User: The target is a (2Fe-2S) ferredoxin domain-containing protein from Chloroflexota.

Target sequence: MAYRLYLCNGPHCTARGADTTRRALEQALWELGLLTAVELQLSGCQDHCDHGPNLLIYPGACRYVGVTSERAAAIVACHLRNDTPIVAWQATPDMRRGAG

Starting antibody Fv, numbered sequentially along each chain: VH: QVQLQQSGPELVRPGVSVKISCKGSGYTFTSYNIHWVKQSHAKSLEWIGVFMPKFGITNYNQKFKGRATMTVDKSSSTAYMELARLTSEDSAIYYCARSTPLTASGSGISYWGQGTSVTVSS VL: DIVLTQSPASLAVSLGQRATISCRASESVSFFGVNFLNWFQQKPGQPPKLLISAASNLASGVPARFIGSGSGTDFSLNIHPVEEDDTAMYFCQQTLKQPLTFGGGTKLEIK

Here is the predicted structure of the unmutated complex.
Amino acid sequence: MAYRLYLCNGPHCTARGADTTRRALEQALWELGLLTAVELQLSGCQDHCDHGPNLLIYPGACRYVGVTSERAAAIVACHLRNDTPIVAWQATPDMRRGAG
Amino acid sequence: QVQLQQSGPELVRPGVSVKISCKGSGYTFTSYNIHWVKQSHAKSLEWIGVFMPKFGITNYNQKFKGRATMTVDKSSSTAYMELARLTSEDSAIYYCARSTPLTASGSGISYWGQGTSVTVSS
Amino acid sequence: DIVLTQSPASLAVSLGQRATISCRASESVSFFGVNFLNWFQQKPGQPPKLLISAASNLASGVPARFIGSGSGTDFSLNIHPVEEDDTAMYFCQQTLKQPLTFGGGTKLEIK
């Protein structure tokens, strides 16, 4: 299955370590032989920046929040390699956009 | 310092299995992946597969899938590779090697074990 | 699988001269500006030793006379000046896609 990943690179996510998360994602993808099979793109604000770093995965529109480097590796292993999303780490409806 | 110590030479008959050990020291064993590589006189190096101790995940070269089994004992920091149904073409030196982190300057396999010679004779 | 073709299979080079070893990949091993191509040296009875990563980055403790270059599908390792200690097998390796693959090797001898 070809997954598409959108990692938030907006100012709030960058301040919360999105670059470290990006490197952890790339490392895990490479280690599992998925680096060229999975599309990883940086995106602007995903309306969840107060809960960043945010990672949106298709198919499924699964939105992960608080994606630390450790969580990034686990998401790649469980969700992408083993097709088992980690629901406990995904956004809830009350986490949308903190316009403030 | 990082060291990978492999088990000693094996002389076996065709049709049996061999299990090679690789003990890691000088680093956090579960933080790095272990690769297994075959080297024969008639061929260059062949990648057998990789084991990720942190998640218990393996990826095998399709050429060896179904014959090679990679496992790990975390308590002893030891990786194992078992190769089944041996033939004379399996006579080779088998290496374990630890991965390096991916960086902007690339990544690869570094810190190799000393190798384990396997001879399959009739 | 990505096939790596090394040439020549063997070469003999006079002390102090230049040795050039080429590695050609069956498809690009470059991805987002990174070349996933390594060079190893292997002496008899020893495991491979990493010389160069990412096509051109010298590994720790490796002399500057080892120079890697290339991108995409075409890569080379130059050794200049060649020293007696350089007698060994040399392998390229790609790490972009699994299975990881190696070139067939080049034997370098000092004449």

Advisor: All structures and binding effects discussed here are computed predictions rather than measurements.

User: Does making F to M at light position 36 and Q to Y at light position 98 leave affinity intact?

Advisor: No, predicted affinity drops sharply. Originally, light F36 rests against target W30 and L35, while light Q98 hydrogen-bonds to the target E31 backbone and touches G33. The mutant cannot be placed reliably, so contacts do not explain the loss. The starting sequence remains the working design.

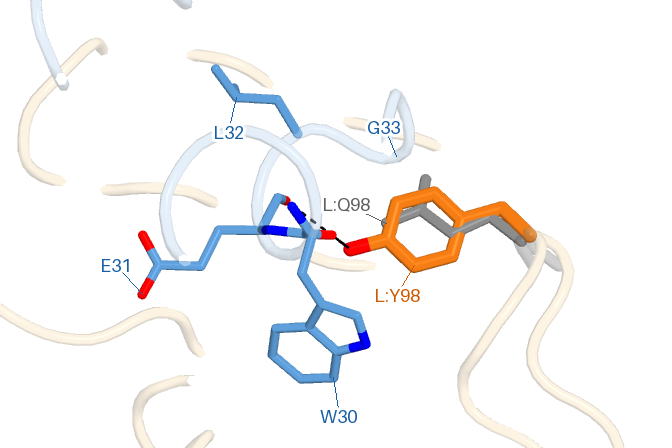
Q to Y at light position 98, with the old side chain gray, the new one orange, and target W30, E31, L32 and G33 blue. Each close-up shows one of several predicted models, with close polar atoms joined by dashes; some don't hold up in repeat predictions, and the text doesn't count them.

User: With F to M at both heavy position 55 and light position 36, does the binder become less sticky?

Advisor: Yes, much less sticky, as modelled. Heavy F55 covers target A73, A74 and A77, but methionine misses A73. Light M36 keeps target W30 and loses L35, and heavy I57 leaves target L32. Flexible chains may cover these hydrophobic patches less well than flat rings.

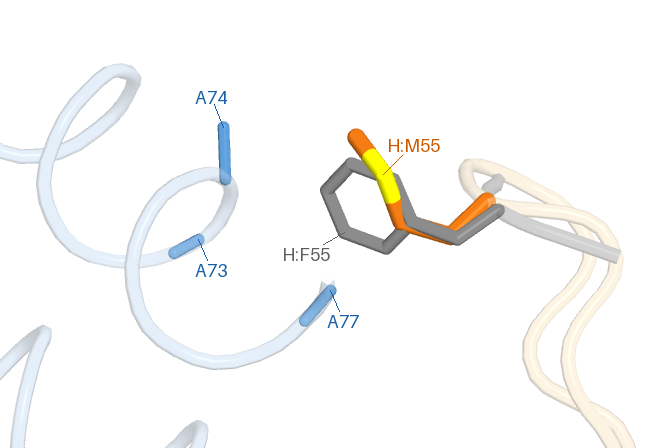
F to M at heavy position 55, beside target A73, A74 and A77.

User: What is your best estimate for F to L at heavy position 55 with K to G at light position 97: stronger, weaker or preserved binding?

Advisor: Far weaker, by this estimate. Heavy L55 keeps target A73 and A74 but loses A77, and heavy I57 again leaves target L32. Glycine removes the light K97 side chain that lies against target T36. Lost packing on either chain could be responsible.

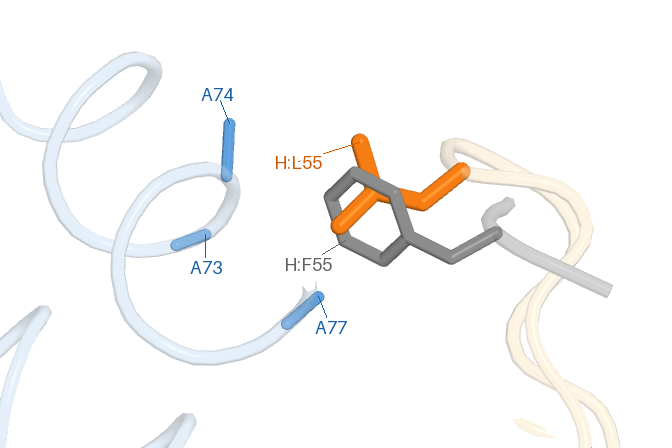
F to L at heavy position 55, beside target A73, A74 and A77.

User: How would you describe the impact of V to H at heavy position 50 with T to S at light position 95?

Advisor: Strongly negative, the prediction says, with no dependable bound structure. In the working design, heavy V50 grazes target E31, and light T95 meets target W30 through packing and a backbone hydrogen bond. Histidine may crowd the interface, or threonine's methyl group may be missed.

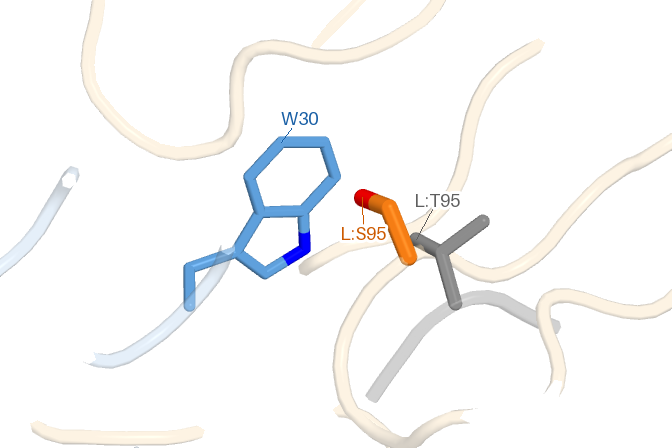
T to S at light position 95, beside target W30.

User: State whether F to M at heavy position 55 with N to Y at heavy position 59 is favourable or unfavourable.

Advisor: Predicted to be very unfavourable. Heavy N59 hydrogen-bonds to target R81 and the L32 backbone, a bridge that bulky tyrosine probably cannot reproduce. However, the heavy F55 ring over the target alanines also goes, and the mutant's placement is too uncertain to interpret.

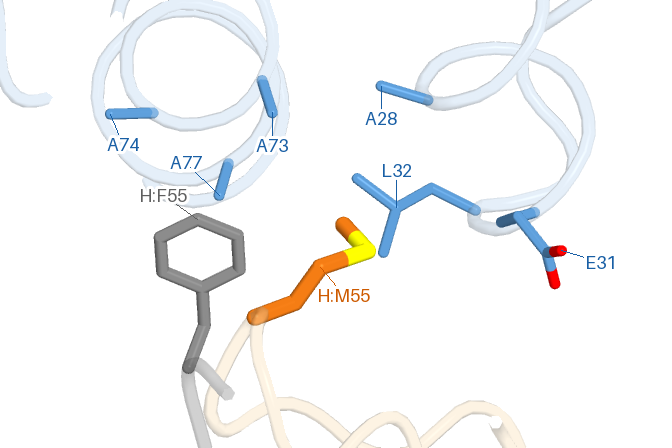
F to M at heavy position 55, overlaid on the earlier pose near target A73, A74 and A77.

User: Does making N to S at heavy position 33 and G to M at heavy position 108 leave affinity intact?

Advisor: No, predicted affinity actually increases, and both mutations enter the working design. Heavy N33 only brushes target E31, whereas serine's hydroxyl hydrogen-bonds to it. Heavy M108, like the glycine, hardly reaches target W30, which gains heavy S99 as a packing partner and loses heavy L102 and light F36. The new bond is a plausible cause, though neither mutation is tested alone.

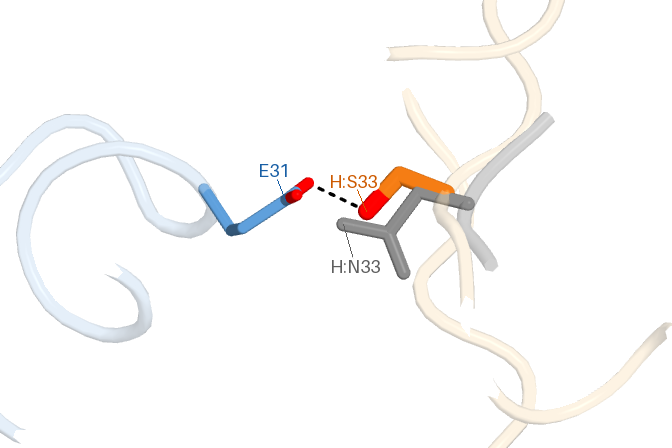
N to S at heavy position 33, beside target E31.

User: With F to M at heavy position 55 and T to L at light position 95, does the binder become less sticky?

Advisor: Yes, it is predicted to be less sticky than the new working design. Light L95 keeps threonine's contacts with target W30, but heavy M55 shifts from the target alanines to E70. Heavy I57 loses target R81, and heavy S99 loses a hydrogen bond to target E31. Added packing on target L32 and W30 apparently does not compensate.

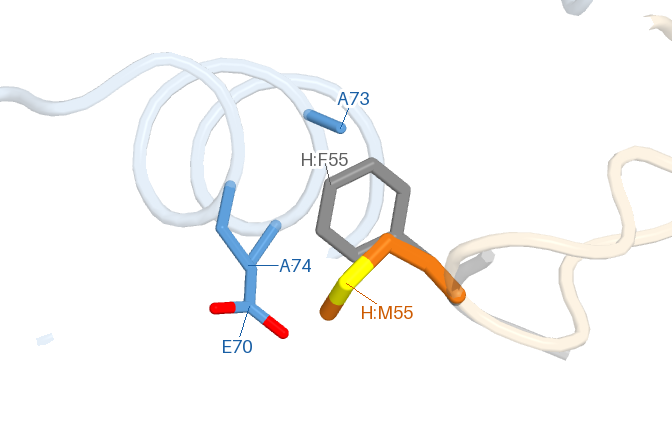
F to M at heavy position 55 near target E70, A73 and A74, with the old binder overlaid on the new pose.

User: Would you estimate that S to Y at heavy position 33 with T to L at light position 95 strengthens, weakens or preserves binding?

Advisor: Weakens it greatly, by this estimate. No trustworthy pose emerges, leaving the fate of the light-chain contact with target W30 unknown. Tyrosine has a hydroxyl too, but probably holds it too far out to replace the bond from heavy S33 to target E31.

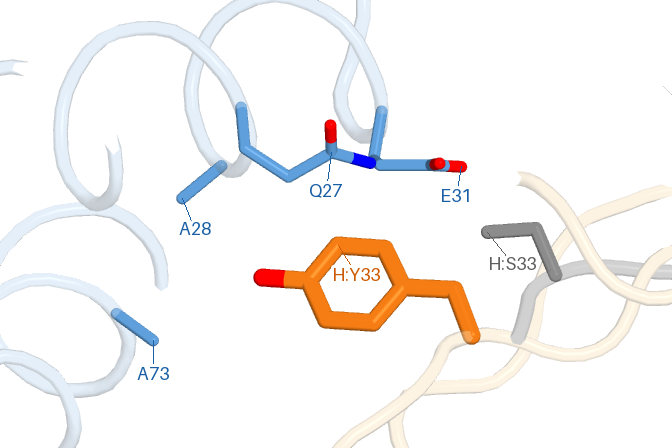
S to Y at heavy position 33, near target Q27, A28 and E31.

User: What is the impact of S to Y at heavy position 99 with Q to R at light position 98?

Advisor: Most likely very negative, going by the prediction. Heavy S99 packs against target W30 and bonds to E31, while tyrosine merely skims W30. Heavy S107 loses that tryptophan too. Light R98 keeps glutamine's contacts and adds a bond to the target W30 backbone, seemingly too little to offset the losses.

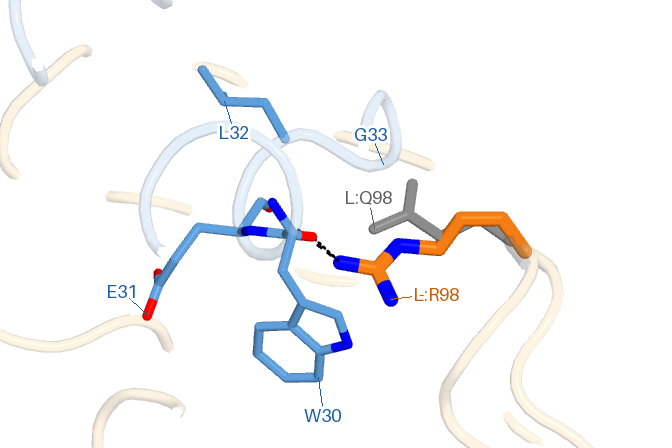
Q to R at light position 98, beside target W30, E31, L32 and G33.

User: Is N to E at heavy position 59 with T to Y at heavy position 100 favourable or unfavourable?

Advisor: Highly unfavourable, as computed. Heavy E59 forms a salt bridge with target R81 but lacks asparagine's donor group and loses the bond to the target L32 backbone. Heavy T100 lightly touches target Q27, W30 and E31, and tyrosine retains only the touch on Q27. The charge pair may be a poor trade, although the tyrosine could also contribute.

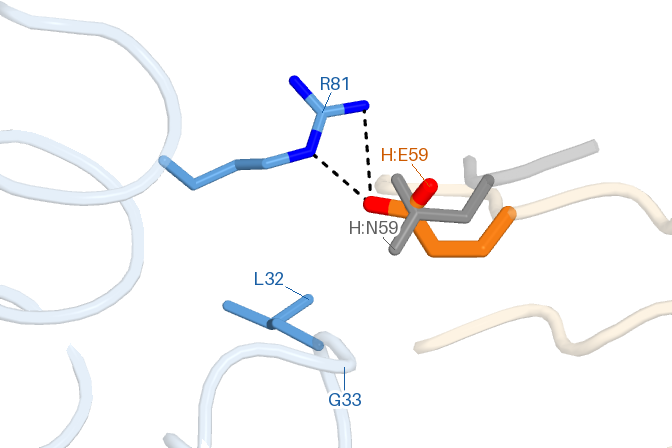
N to E at heavy position 59, beside target L32, G33 and R81.

User: Is affinity intact after I to W at heavy position 57 and Q to N at light position 98?

Advisor: No, predicted affinity falls steeply. Heavy I57 fits against target L32, A77 and R81, where tryptophan may be too large. Asparagine may be too short to reach the target E31 backbone as light Q98 does. Without a reliable pose, both ideas remain guesses.

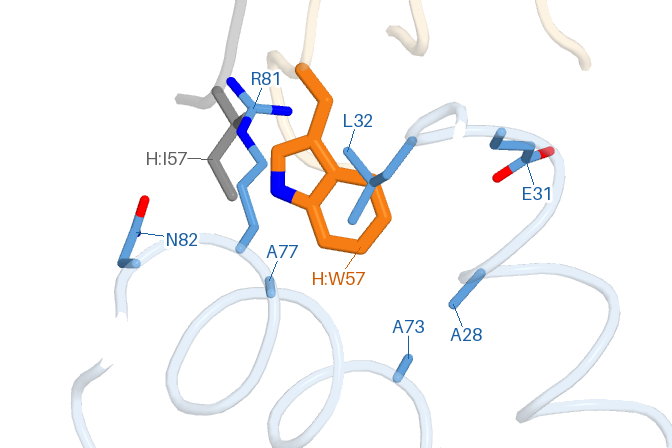
I to W at heavy position 57, near target L32, A77 and R81.

User: With S to F at heavy position 33 and T to D at heavy position 58, does the binder become less sticky?

Advisor: Yes, far less sticky in the prediction. Heavy F33 presses against target E31 and L32 but cannot make serine's hydrogen bond, although heavy H35 gains one to E31. Heavy M52 leaves target L32, and heavy F55 loses target A73 and A77. Heavy D58 keeps threonine's backbone bond to target R81, so the bulky ring seems the likelier cause.

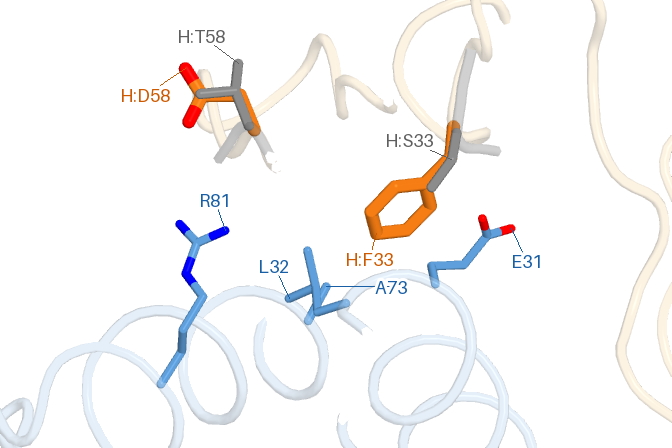
S to F at heavy position 33 and T to D at heavy position 58 near target E31, L32 and R81, with the old binder overlaid on the new pose.

User: Could you estimate whether I to K at heavy position 57 with S to Y at heavy position 107 strengthens, weakens or preserves binding?

Advisor: Weakens it severely, by this estimate, and the binder's position on the target is unresolved. Lysine brings a charge to where heavy I57 meets target L32 and the positive R81. Tyrosine adds bulk where heavy S107 meets target W30. Either could disturb the fit.

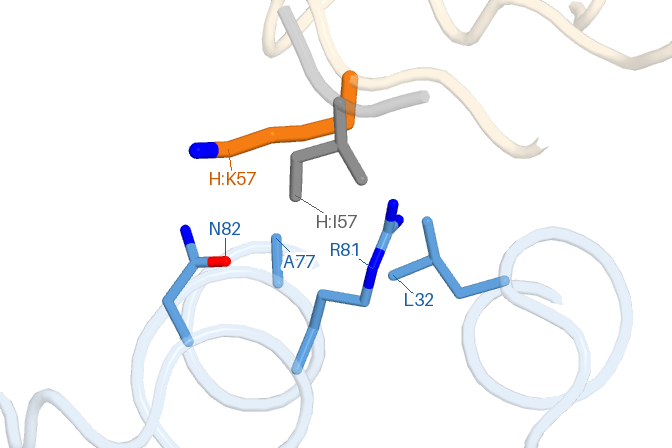
I to K at heavy position 57, near target L32, A77 and R81.

User: How would you describe the impact of P to M at heavy position 101 with I to T at heavy position 109?

Advisor: Negligible, as predicted, so neither is kept. Heavy M101 settles against target Q27, which proline only grazes, but heavy L102 gives up its packing there. Heavy position 109 has no lasting contact either way. Target W30 exchanges heavy S99 and S107 for heavy L102, heavy M108 and light F36, so gains and losses may cancel.

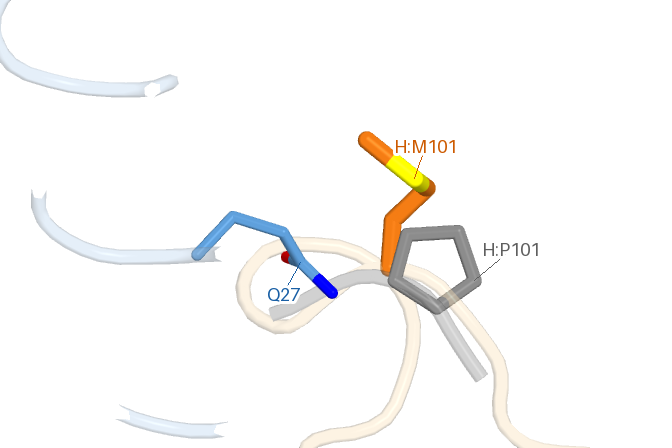
P to M at heavy position 101, beside target Q27.

User: State whether L to F at heavy position 102 with K to L at light position 97 is favourable or unfavourable.

Advisor: Unfavourable, as modelled. Heavy F102 keeps leucine's contacts with target E26 and Q27 and adds W30, while light L97 lies against target T36 just as lysine does. The contacts do not account for the decline.

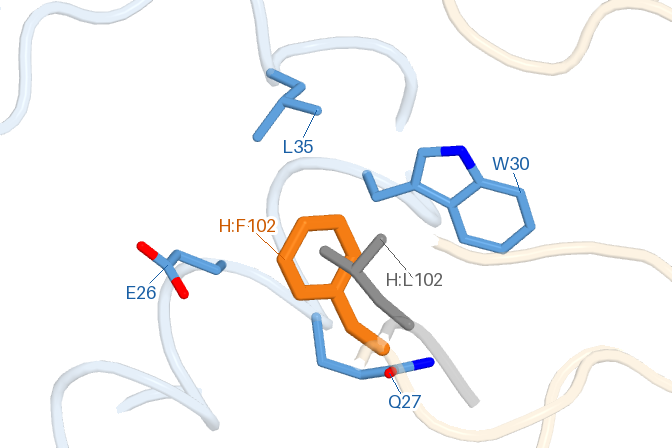
L to F at heavy position 102, beside target E26, Q27 and W30.

User: Do S to I at heavy position 107 and F to Y at light position 36 leave affinity intact?

Advisor: Yes, predicted affinity is about the same, and the working design is unchanged. Heavy I107 still meets target W30, light Y36 still meets target L35, and heavy H35 gains packing against W30. Tyrosine preserves the aromatic ring, which may be why it is tolerated.

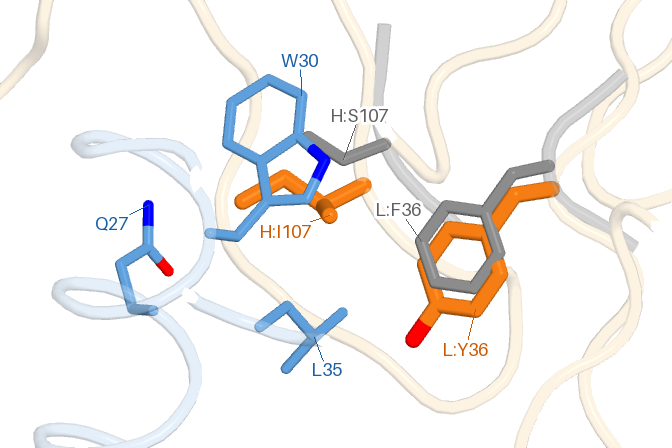
S to I at heavy position 107 and F to Y at light position 36, near target Q27, W30 and L35.

User: With N to D at heavy position 59 and F to Y at light position 31, does the binder become less sticky?

Advisor: Yes, it is expected to be less sticky. Like glutamate, heavy D59 forms a salt bridge with target R81 and gives up the bond to the L32 backbone. Light Y31 keeps phenylalanine's contacts with target L35 and T36, but light Q98 loses its bond to the target E31 backbone. Those missing bonds may outweigh the charge pair.

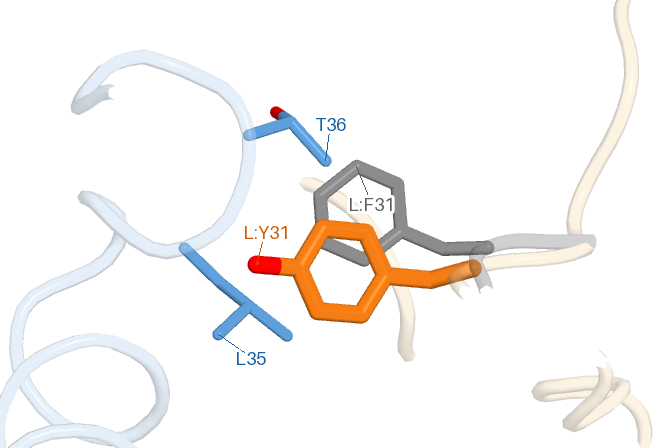
F to Y at light position 31, beside target L35 and T36.

User: What is your best estimate for P to K at heavy position 101 with L to K at light position 100: stronger, weaker or preserved binding?

Advisor: Stronger, by this estimate, and both join the working design. Heavy K101 loses proline's faint touch on target Q27, and light K100 only brushes target W30, where leucine has no lasting contact. Elsewhere, heavy V50 closes onto target E31, heavy M52 moves from target L32 to Q27 and A28, and heavy F55 leaves target A74 and A77. The benefit may be indirect, through a shift in how the antibody sits, and cannot be assigned to either lysine.

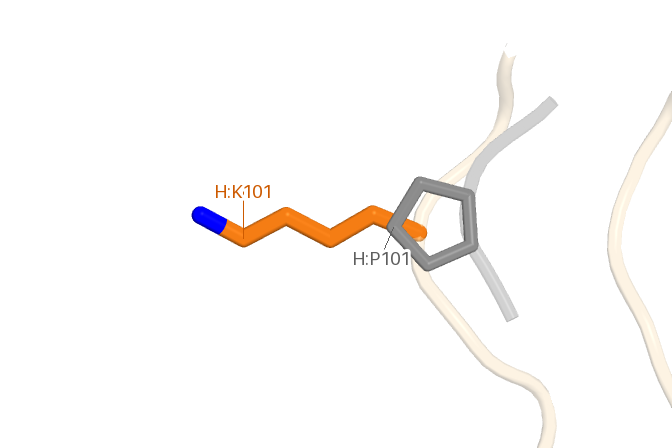
P to K at heavy position 101, with the old binder overlaid on the new pose and no target residue close enough to show.

User: Which design is best overall?

Advisor: This latest working design, carrying heavy S33, K101 and M108 and light K100. It is predicted to bind far better than the start, with a confidently modelled interface.

Final sequence: VH: QVQLQQSGPELVRPGVSVKISCKGSGYTFTSYSIHWVKQSHAKSLEWIGVFMPKFGITNYNQKFKGRATMTVDKSSSTAYMELARLTSEDSAIYYCARSTKLTASGSMISYWGQGTSVTVSS VL: DIVLTQSPASLAVSLGQRATISCRASESVSFFGVNFLNWFQQKPGQPPKLLISAASNLASGVPARFIGSGSGTDFSLNIHPVEEDDTAMYFCQQTLKQPKTFGGGTKLEIK

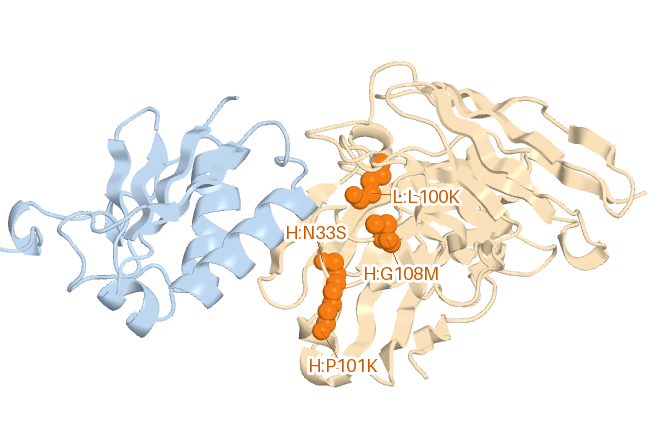
The final complex, with the target pale blue, the binder pale orange, and side chains that differ from the start as orange spheres.

User: What does this target want from a binder?

Advisor: The predictions favour an interface built around target W30 and E31. Heavy L102 and S107 and light F36 and T95 surround the tryptophan. The glutamate suits a small hydrogen-bond donor at heavy position 33, with heavy V50 alongside and light Q98 bonding to its backbone.

On one flank, they favour an aromatic ring at heavy position 55 near target A73, a branched hydrophobic residue at heavy 57 against target L32, and a neutral amide at heavy 59 bonding to target R81. On the other, aromatic rings at light 31 and 36 cover target L35.

They discourage large rings at heavy 33, 57, 59 and 99, acids at heavy 59, lysine at heavy 57, and methionine or leucine in place of heavy F55. Because the mutations all come in pairs, each of these single-position preferences is an inference.